# Fitting a helical minibinder to a DUF695 domain

A binder has to displace water from its target and make up for every interaction that water supplied. The site considered here, on a DUF695 domain-containing protein from Bacteroidota, mixes nonpolar, polar and charged side chains across strands and loops. The chemical problem is to cover such a surface closely without crowding it or leaving buried polar groups unpaired.

Target sequence: MAITHYPFVSSKNSLEFEFYSKGRNGKVKKLVRFSPQNANGTTYFSLGLADVDEETGNINDLSISDNQDTELILATVALTVLDFLQQFQDALIFVKGNTPSRTRLYQIGISSNWDKIKSHVLIYGHFEGQWEVYQKNKSYEAFLAKRK

Starting binder, 82 residues: MSFEDFFGQKLFNFLIQYLGNMGKKEPSEELKKEFLAFLEKAVDIIKKENFSKKEIKQMRKGLKGLAKALGVDIEDKLKELE

Structure prediction before any mutation:
């Protein structure tokens, strides 16, 4: 029976989640961070995913596919979003990759985990200069998520 | 900063304010008033500048989407951009 996600732990302030990706390249510590941002007096959170070098503490947001476990990683990230929204029920989460390819990976995570998250999370996508409710058949430039 | 960047940032800010209050209360009359004031200014700028038809179409879609979210009717102002 194959696992569907990695176990993870949250930080004391619930803004960071850690898990280990495992595979042919050994263990890689992954960090999901919800970073507070301000838009005209309203707080929202940017989601980030990165690798952590445990010896140096260096952060690297480029290493998504090193262990050939991208689906497991994205499923785990989706669950950290659900956990975060249980802790911060009114939070707004902004999701955008630092490249278009990274944004595409986040959308694959949304679509692959849709049945799990659709009853809990309202998602808007940025499409052709405007924000609309997320639709699985469109490619978006960024996302906003909130608890239903 | 270009007008396009400013316009995009303003729409994002309005959406964040709307979503931050969604499910708790109706959009405030103050938020609607601020949006309508922005709409007036944006329409004047778009009419004065030489934006392409594609750019104008995208800006109209953004305004229309946010107006629908806030429950305001802006069709008369949007017609000024056609």
């Amino acid at each position: 029976m194959a696992i569907t996600h990695y176990p993870f732990v949250s930080s004391k302030n619930s803004l960071e989640f850690e898990f280990y990706s495992k595979g042919r390249n050994g263990k890689v510590k992954k960090l999901v961070r919800f970073s507070p941002q301000n838009a005209n007096g309203t707080t929202y959170f940017s989601l980030g995913l990165a690798d952590v070098d445990e010896e140096t503490g260096n952060i690297n947001d480029l290493s998504i596919s090193d262990n050939q476990d991208t689906e497991l990683i994205l499923a785990t990230v989706a669950l950290t979003v659900l956990d975060f929204l249980q802790q911060f029920q009114d939070a707004l989460i902004f999701v955008k990759g630092n490249t278009p390819s990274r944004t595409r990976l986040y959308q694959i995570g949304i679509s692959s985990n849709w049945d799990k998250i659709k009853s809990h999370v309202l998602i808007y996508g940025h499409f052709e200069g405007q924000w609309e409710v997320y639709q699985k058949n469109k490619s978006y430039e960024a996302f906003l998520a909130k608890r239903k | 900063m270009s007008f396009e960047d400013f316009f995009g940032q303003k729409l994002f800010n309005f959406l964040i304010q709307y979503l931050g209050n969604m499910g708790k209360k109706e959009p405030s009359e103050e938020l609607k008033k601020e949006f309508l004031a922005f709409l007036e200014k944006a329409v004047d700028i778009i009419k004065k500048e030489n934006f392409s038809k594609k750019e104008i179409k995208q800006m109209r879609k953004g305004l229309k989407g946010l107006a629908k979210a806030l429950g305001v009717d802006i069709e008369d102002k949007l017609k000024e951009l056609e």

All structures and binding outcomes described here are computed by a predictive model, and none is measured. Each design is compared with the parent sequence, meaning the best-ranked binder up to that point.

## 1. What does p.Phe12Ile do in the binder's first helix?

Result: A predicted loss. Isoleucine replaces the aromatic ring with a smaller side chain that branches next to the backbone. Neither this design nor the starting binder can be placed reliably on the target, so contacts cannot explain the difference. The starting binder remains the parent sequence.

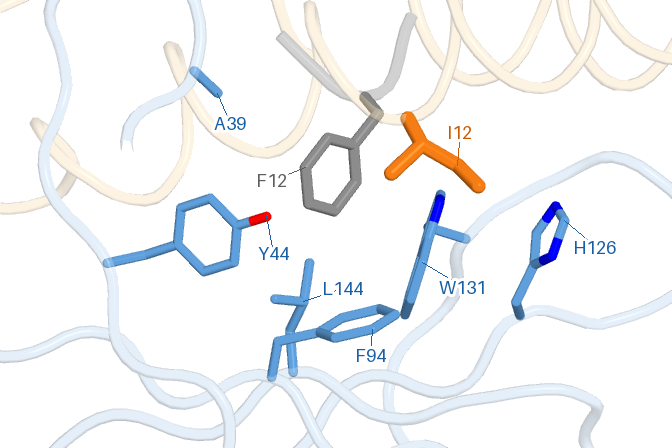
Close-up of p.Phe12Ile, with the old side chain in gray, the new one in orange and target residues, including Tyr44, Phe94, Trp131 and Leu144, in blue. Throughout, dashed lines are the polar contacts of just the one model drawn; some don't hold up in repeat predictions, and the text doesn't count them.

## 2. How does p.Leu15Thr fare in the same helix?

Result: The mutation brings a predicted gain and is carried forward. With leucine, the binder's placement is uncertain; with threonine, it adopts a defined position in which Thr15 rests against target Trp131. The shorter side chain may fit more easily beside the bulky indole ring.

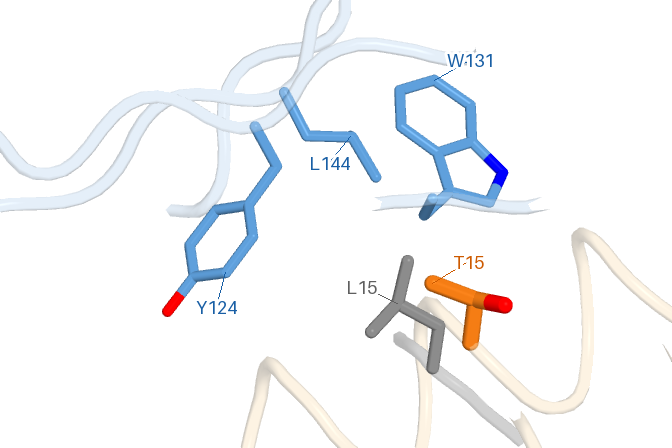
The p.Leu15Thr mutation beside target Tyr124, Trp131 and Leu144.

## 3. What follows from p.Ala42Tyr in the second helix?

Result: A large predicted loss follows, and alanine stays. Binder Ala42 has no consistent contact with the target, yet tyrosine here leaves the complex without a reliable arrangement. One possibility is that the large ring disturbs how the binder's own helices fit together.

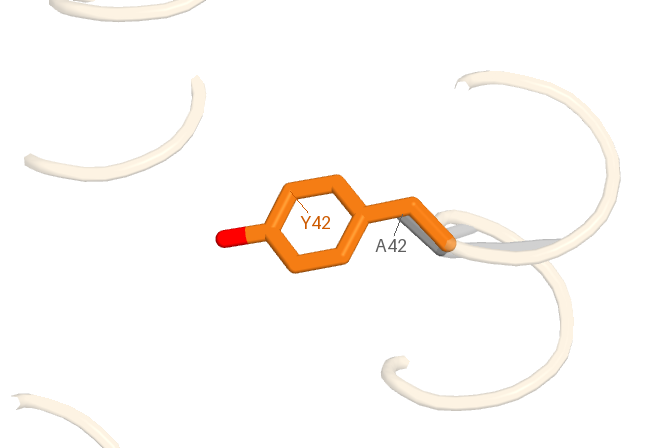
The p.Ala42Tyr variant laid onto the parent's pose, with no target residue near enough to draw.

## 4. Does p.Met22Tyr, in a binder loop, make a difference?

Result: The prediction is essentially unchanged, and methionine is retained. Met22 has a backbone hydrogen bond with target Lys146, whereas Tyr22 makes no lasting contact. Binder Leu19 also loses its packing against target Leu144. The contacts do not explain why these losses cost so little.

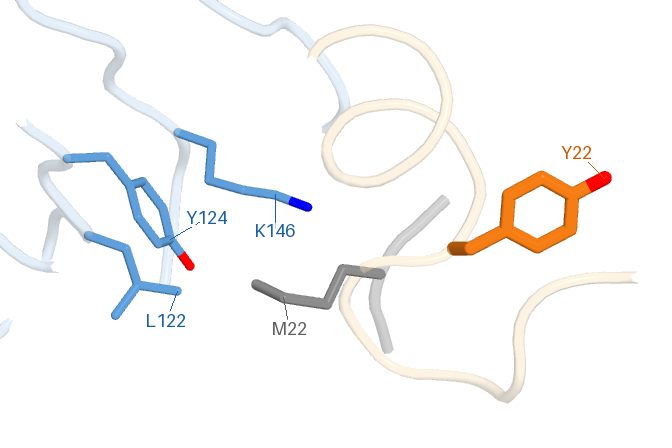
The p.Met22Tyr mutation with target Leu122, Tyr124 and Lys146.

## 5. What is the effect of p.Glu34Asp in the second helix?

Result: Neither a gain nor a loss is predicted, so the parent sequence stands. Glu34 only grazes target Asn40, and aspartate, with the same charge on a shorter side chain, keeps no regular contact. That light touch seems to contribute little at this stage.

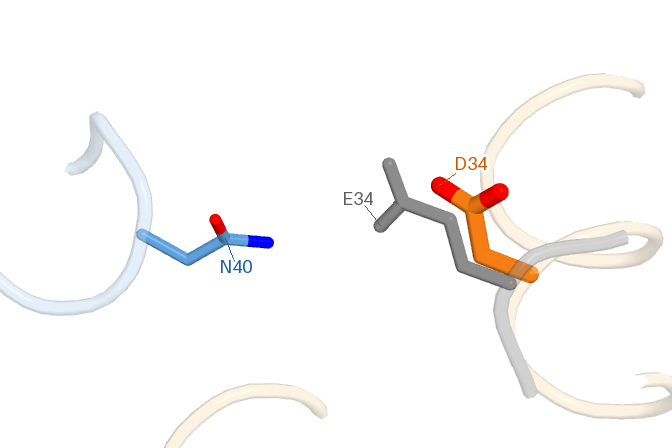
The p.Glu34Asp mutation near target Asn40.

## 6. How does the first helix respond to p.Leu19Val?

Result: This design shows a predicted loss and is set aside. Leu19 nestles against target Leu92, Tyr124 and Leu144, but with valine the binder has no dependable placement. Valine is also nonpolar, though probably too short to fill the same space, and it is generally less comfortable in a helix.

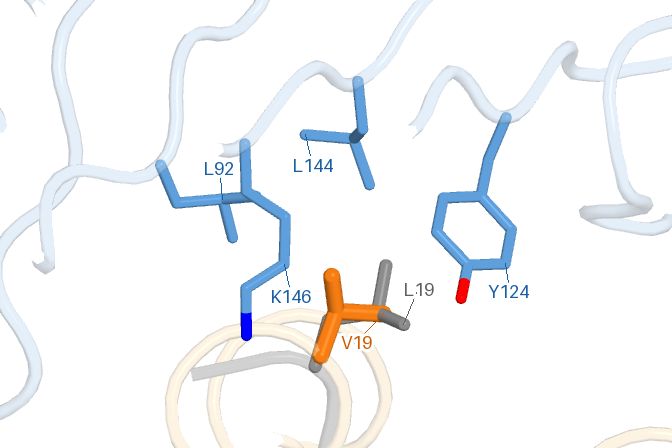
The p.Leu19Val mutation with target Leu92, Tyr124, Leu144 and Lys146.

## 7. What happens with p.Phe12Tyr?

Result: The predicted loss is large, and the parent sequence is kept. In that parent, Phe12 lies against target Tyr44, Phe94, Trp131 and Leu144; with tyrosine, no clear binding arrangement emerges. The only addition is a hydroxyl group, which may crowd this largely nonpolar patch or be buried without a hydrogen-bond partner.

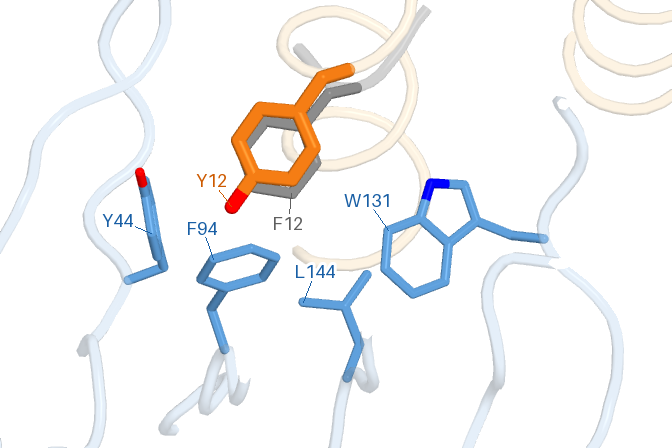
The p.Phe12Tyr mutation among target Tyr44, Phe94, Trp131 and Leu144.

## 8. Where does p.Leu19Lys leave the binder?

Result: It suffers a large predicted loss, so leucine remains. The packing of Leu19 against target Leu92, Tyr124 and Leu144 gives way to an uncertain placement. Lysine has ample length, but these neighbors would probably offer little compensation for stripping water from its charged tip.

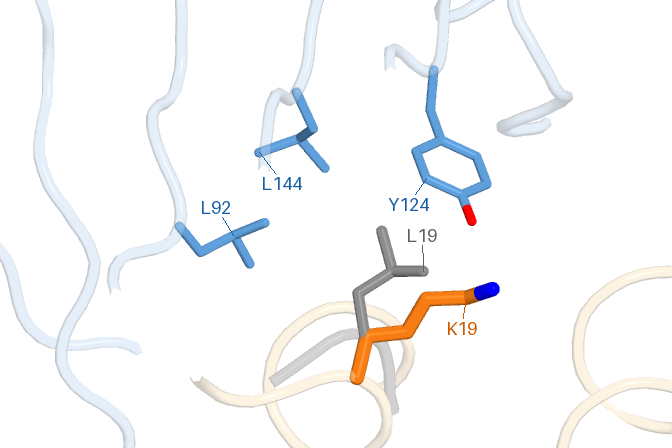
The p.Leu19Lys variant overlaid on the parent's pose, with target Leu92, Tyr124 and Leu144.

## 9. What does p.Gly20Ala do late in the first helix?

Result: A gain is predicted, and Ala20 joins Thr15 in the parent sequence. Glycine just brushes target Leu92, while alanine lightly touches Thr42 as well. Because these contacts are faint, the benefit may owe as much to alanine's stronger preference for a helix as to added packing.

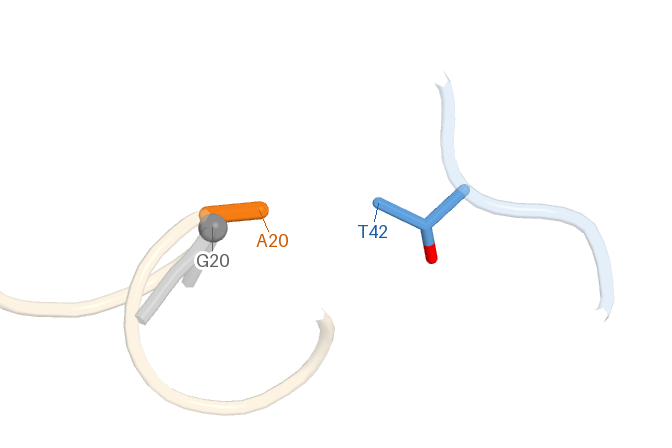
The p.Gly20Ala mutation next to target Thr42.

## 10. How does p.Phe12Leu compare with the parent sequence?

Result: It yields a predicted gain and is carried forward. Leu12 keeps the contacts with target Phe94, Trp131 and Leu144 but gives up Tyr44. Elsewhere, binder Asn13 shifts from target Asn40 to Ala39, and binder Met22 loses its backbone hydrogen bond with target Lys146.

An aromatic ring thus appears unnecessary here, and leucine may let the helix settle more comfortably. Its contrast with isoleucine could reflect branching farther from the backbone, although isoleucine is tested in a different parent sequence.

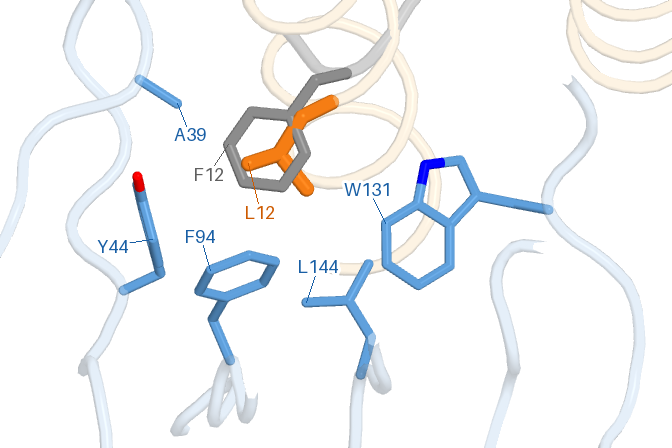
The p.Phe12Leu mutation with target Ala39, Tyr44, Phe94, Trp131 and Leu144.

## 11. What comes of p.Asp76Glu in the fourth helix?

Result: The prediction holds level, and the mutation is not adopted. Neither aspartate nor glutamate engages the target consistently from this position. A neutral outcome is reasonable for a change that preserves charge outside the interface.

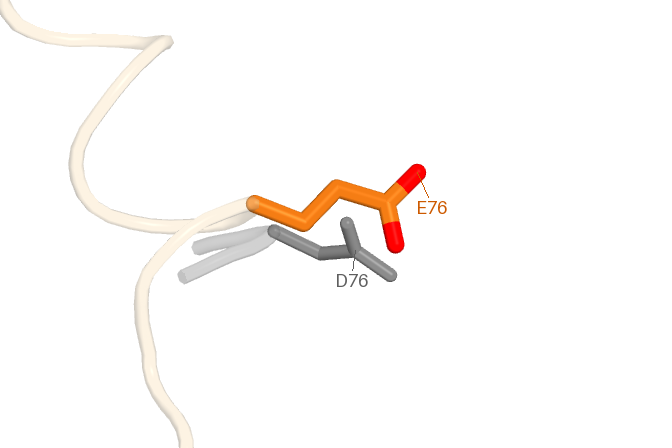
The p.Asp76Glu mutation, with no target residue close enough to be shown.

## 12. Does p.Lys61Met in the third helix alter the prediction?

Result: There is no appreciable predicted change, and lysine stays. Lys61 forms a salt bridge with target Glu128 and leans on Gln130, while the uncharged methionine merely skims target Glu128, Gly129 and Gln130. The salt bridge may be worth little overall, as is common when water competes for both charges.

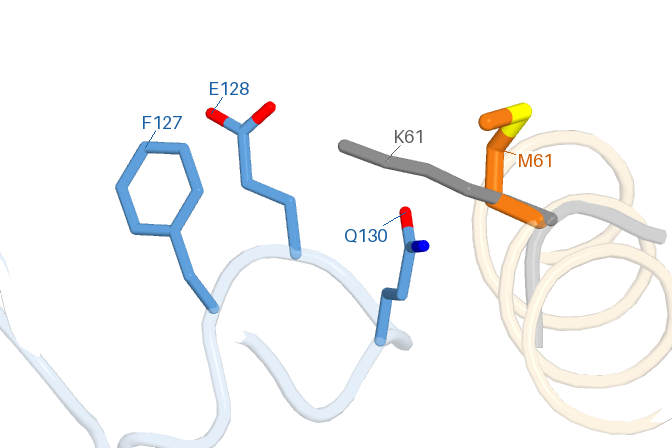
The p.Lys61Met mutation alongside target Phe127, Glu128 and Gln130.

## 13. What is the outcome of p.Leu11Pro in the first helix?

Result: A large loss is predicted, leaving the parent sequence in place. Leu11 has a glancing contact with target Gly129; Pro11 instead grazes target Trp131, and the binder sits differently. Proline lacks the backbone amide hydrogen used in helical hydrogen bonds, so it plausibly distorts the main binding helix.

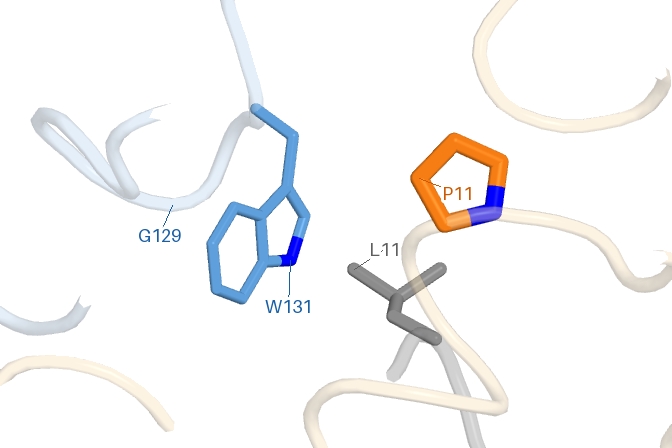
The p.Leu11Pro mutation with target Gly129 and Trp131.

## 14. How does the binder fare with p.Leu19His?

Result: Histidine causes a large predicted loss and is dropped. In the current parent sequence, Leu19 presses against target Leu92, Tyr124 and Leu144 and has a backbone hydrogen bond with Lys146. The histidine design cannot be positioned with confidence. Taken with valine and lysine, this polar ring suggests that the position needs both leucine's reach and its nonpolar character.

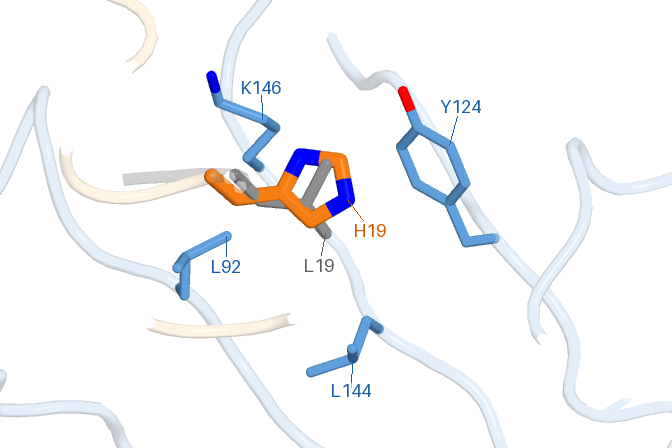
The p.Leu19His variant superimposed on the parent's pose, with target Leu92, Tyr124, Leu144 and Lys146.

## 15. What does p.Asn13Tyr change in the first helix?

Result: The outcome is a large predicted loss, so asparagine is kept. Tyr13 preserves the contact with target Ala39 and adds packing and a hydrogen bond with Asn40. Binder Gln17 gains a hydrogen bond to target Thr42, while binder Ile16 loses contact with target Ala39. The ring may spoil the fit of Ile16, though the contacts alone do not account for so large a loss.

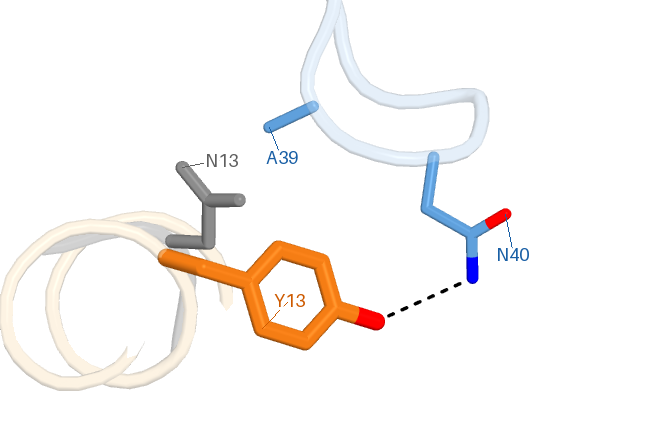
The p.Asn13Tyr mutation beside target Ala39 and Asn40.

## 16. What effect does p.Leu11Phe have?

Result: It produces a large predicted loss and is not retained. Where Leu11 only brushes target Gly129, Phe11 rests against target Trp131. Binder Lys61 gains a backbone hydrogen bond with target Gln130, but binder Leu12 loses its packing against target Leu144. The bulkier residue may win its own contact at the expense of its neighbor's fit.

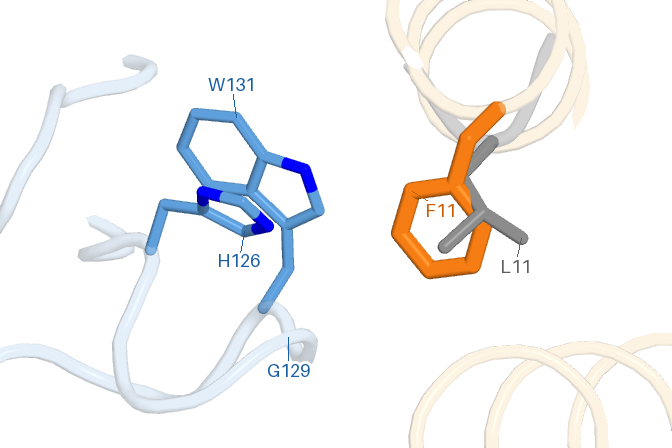
The p.Leu11Phe mutation with target His126, Gly129 and Trp131.

## Which design ranks highest?

The best design is p.Phe12Leu + p.Leu15Thr + p.Gly20Ala. It shows a large predicted gain over the starting binder, and its interface is modelled with confidence.

Final sequence: MSFEDFFGQKLLNFTIQYLANMGKKEPSEELKKEFLAFLEKAVDIIKKENFSKKEIKQMRKGLKGLAKALGVDIEDKLKELE

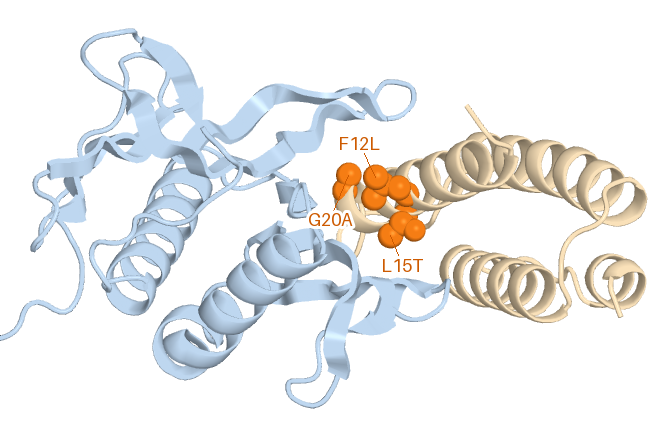
The whole final complex, with the target in pale blue, the binder in pale orange and the side chains that differ from the start as orange spheres.

## What does this target want from a binder?

The predictions favor a helix that lays medium-sized, mostly nonpolar side chains across the target's strands. Binder Leu12 meets target Phe94, Trp131 and Leu144, while binder Leu19 meets target Leu92, Tyr124 and Leu144 and has a backbone hydrogen bond with Lys146. Between them, binder Ile16, which is never varied, spans target Ala39, Thr42, Tyr44, Leu92 and Leu144. Compact residues are preferred alongside this core: binder Thr15 against target Trp131, binder Asn13 against target Ala39, and helix-friendly alanine at binder position 20.

Polar residues complete the modelled interface. Binder Lys24 forms a salt bridge with target Asp90, binder Glu34 hydrogen-bonds to target Asn40, and binder Gln58 and Lys61 both meet target Glu128. Positions 34 and 61 tolerate the replacements tried, while 24 and 58 are untested.

The predictions argue against shorter, polar or charged replacements for Leu19, tyrosine or isoleucine at position 12, proline at position 11, and the bulky aromatic residues tried at binder positions 11, 13 and 42. Overall, they favor preserving the fit of the first helix over adding contacts along its edges.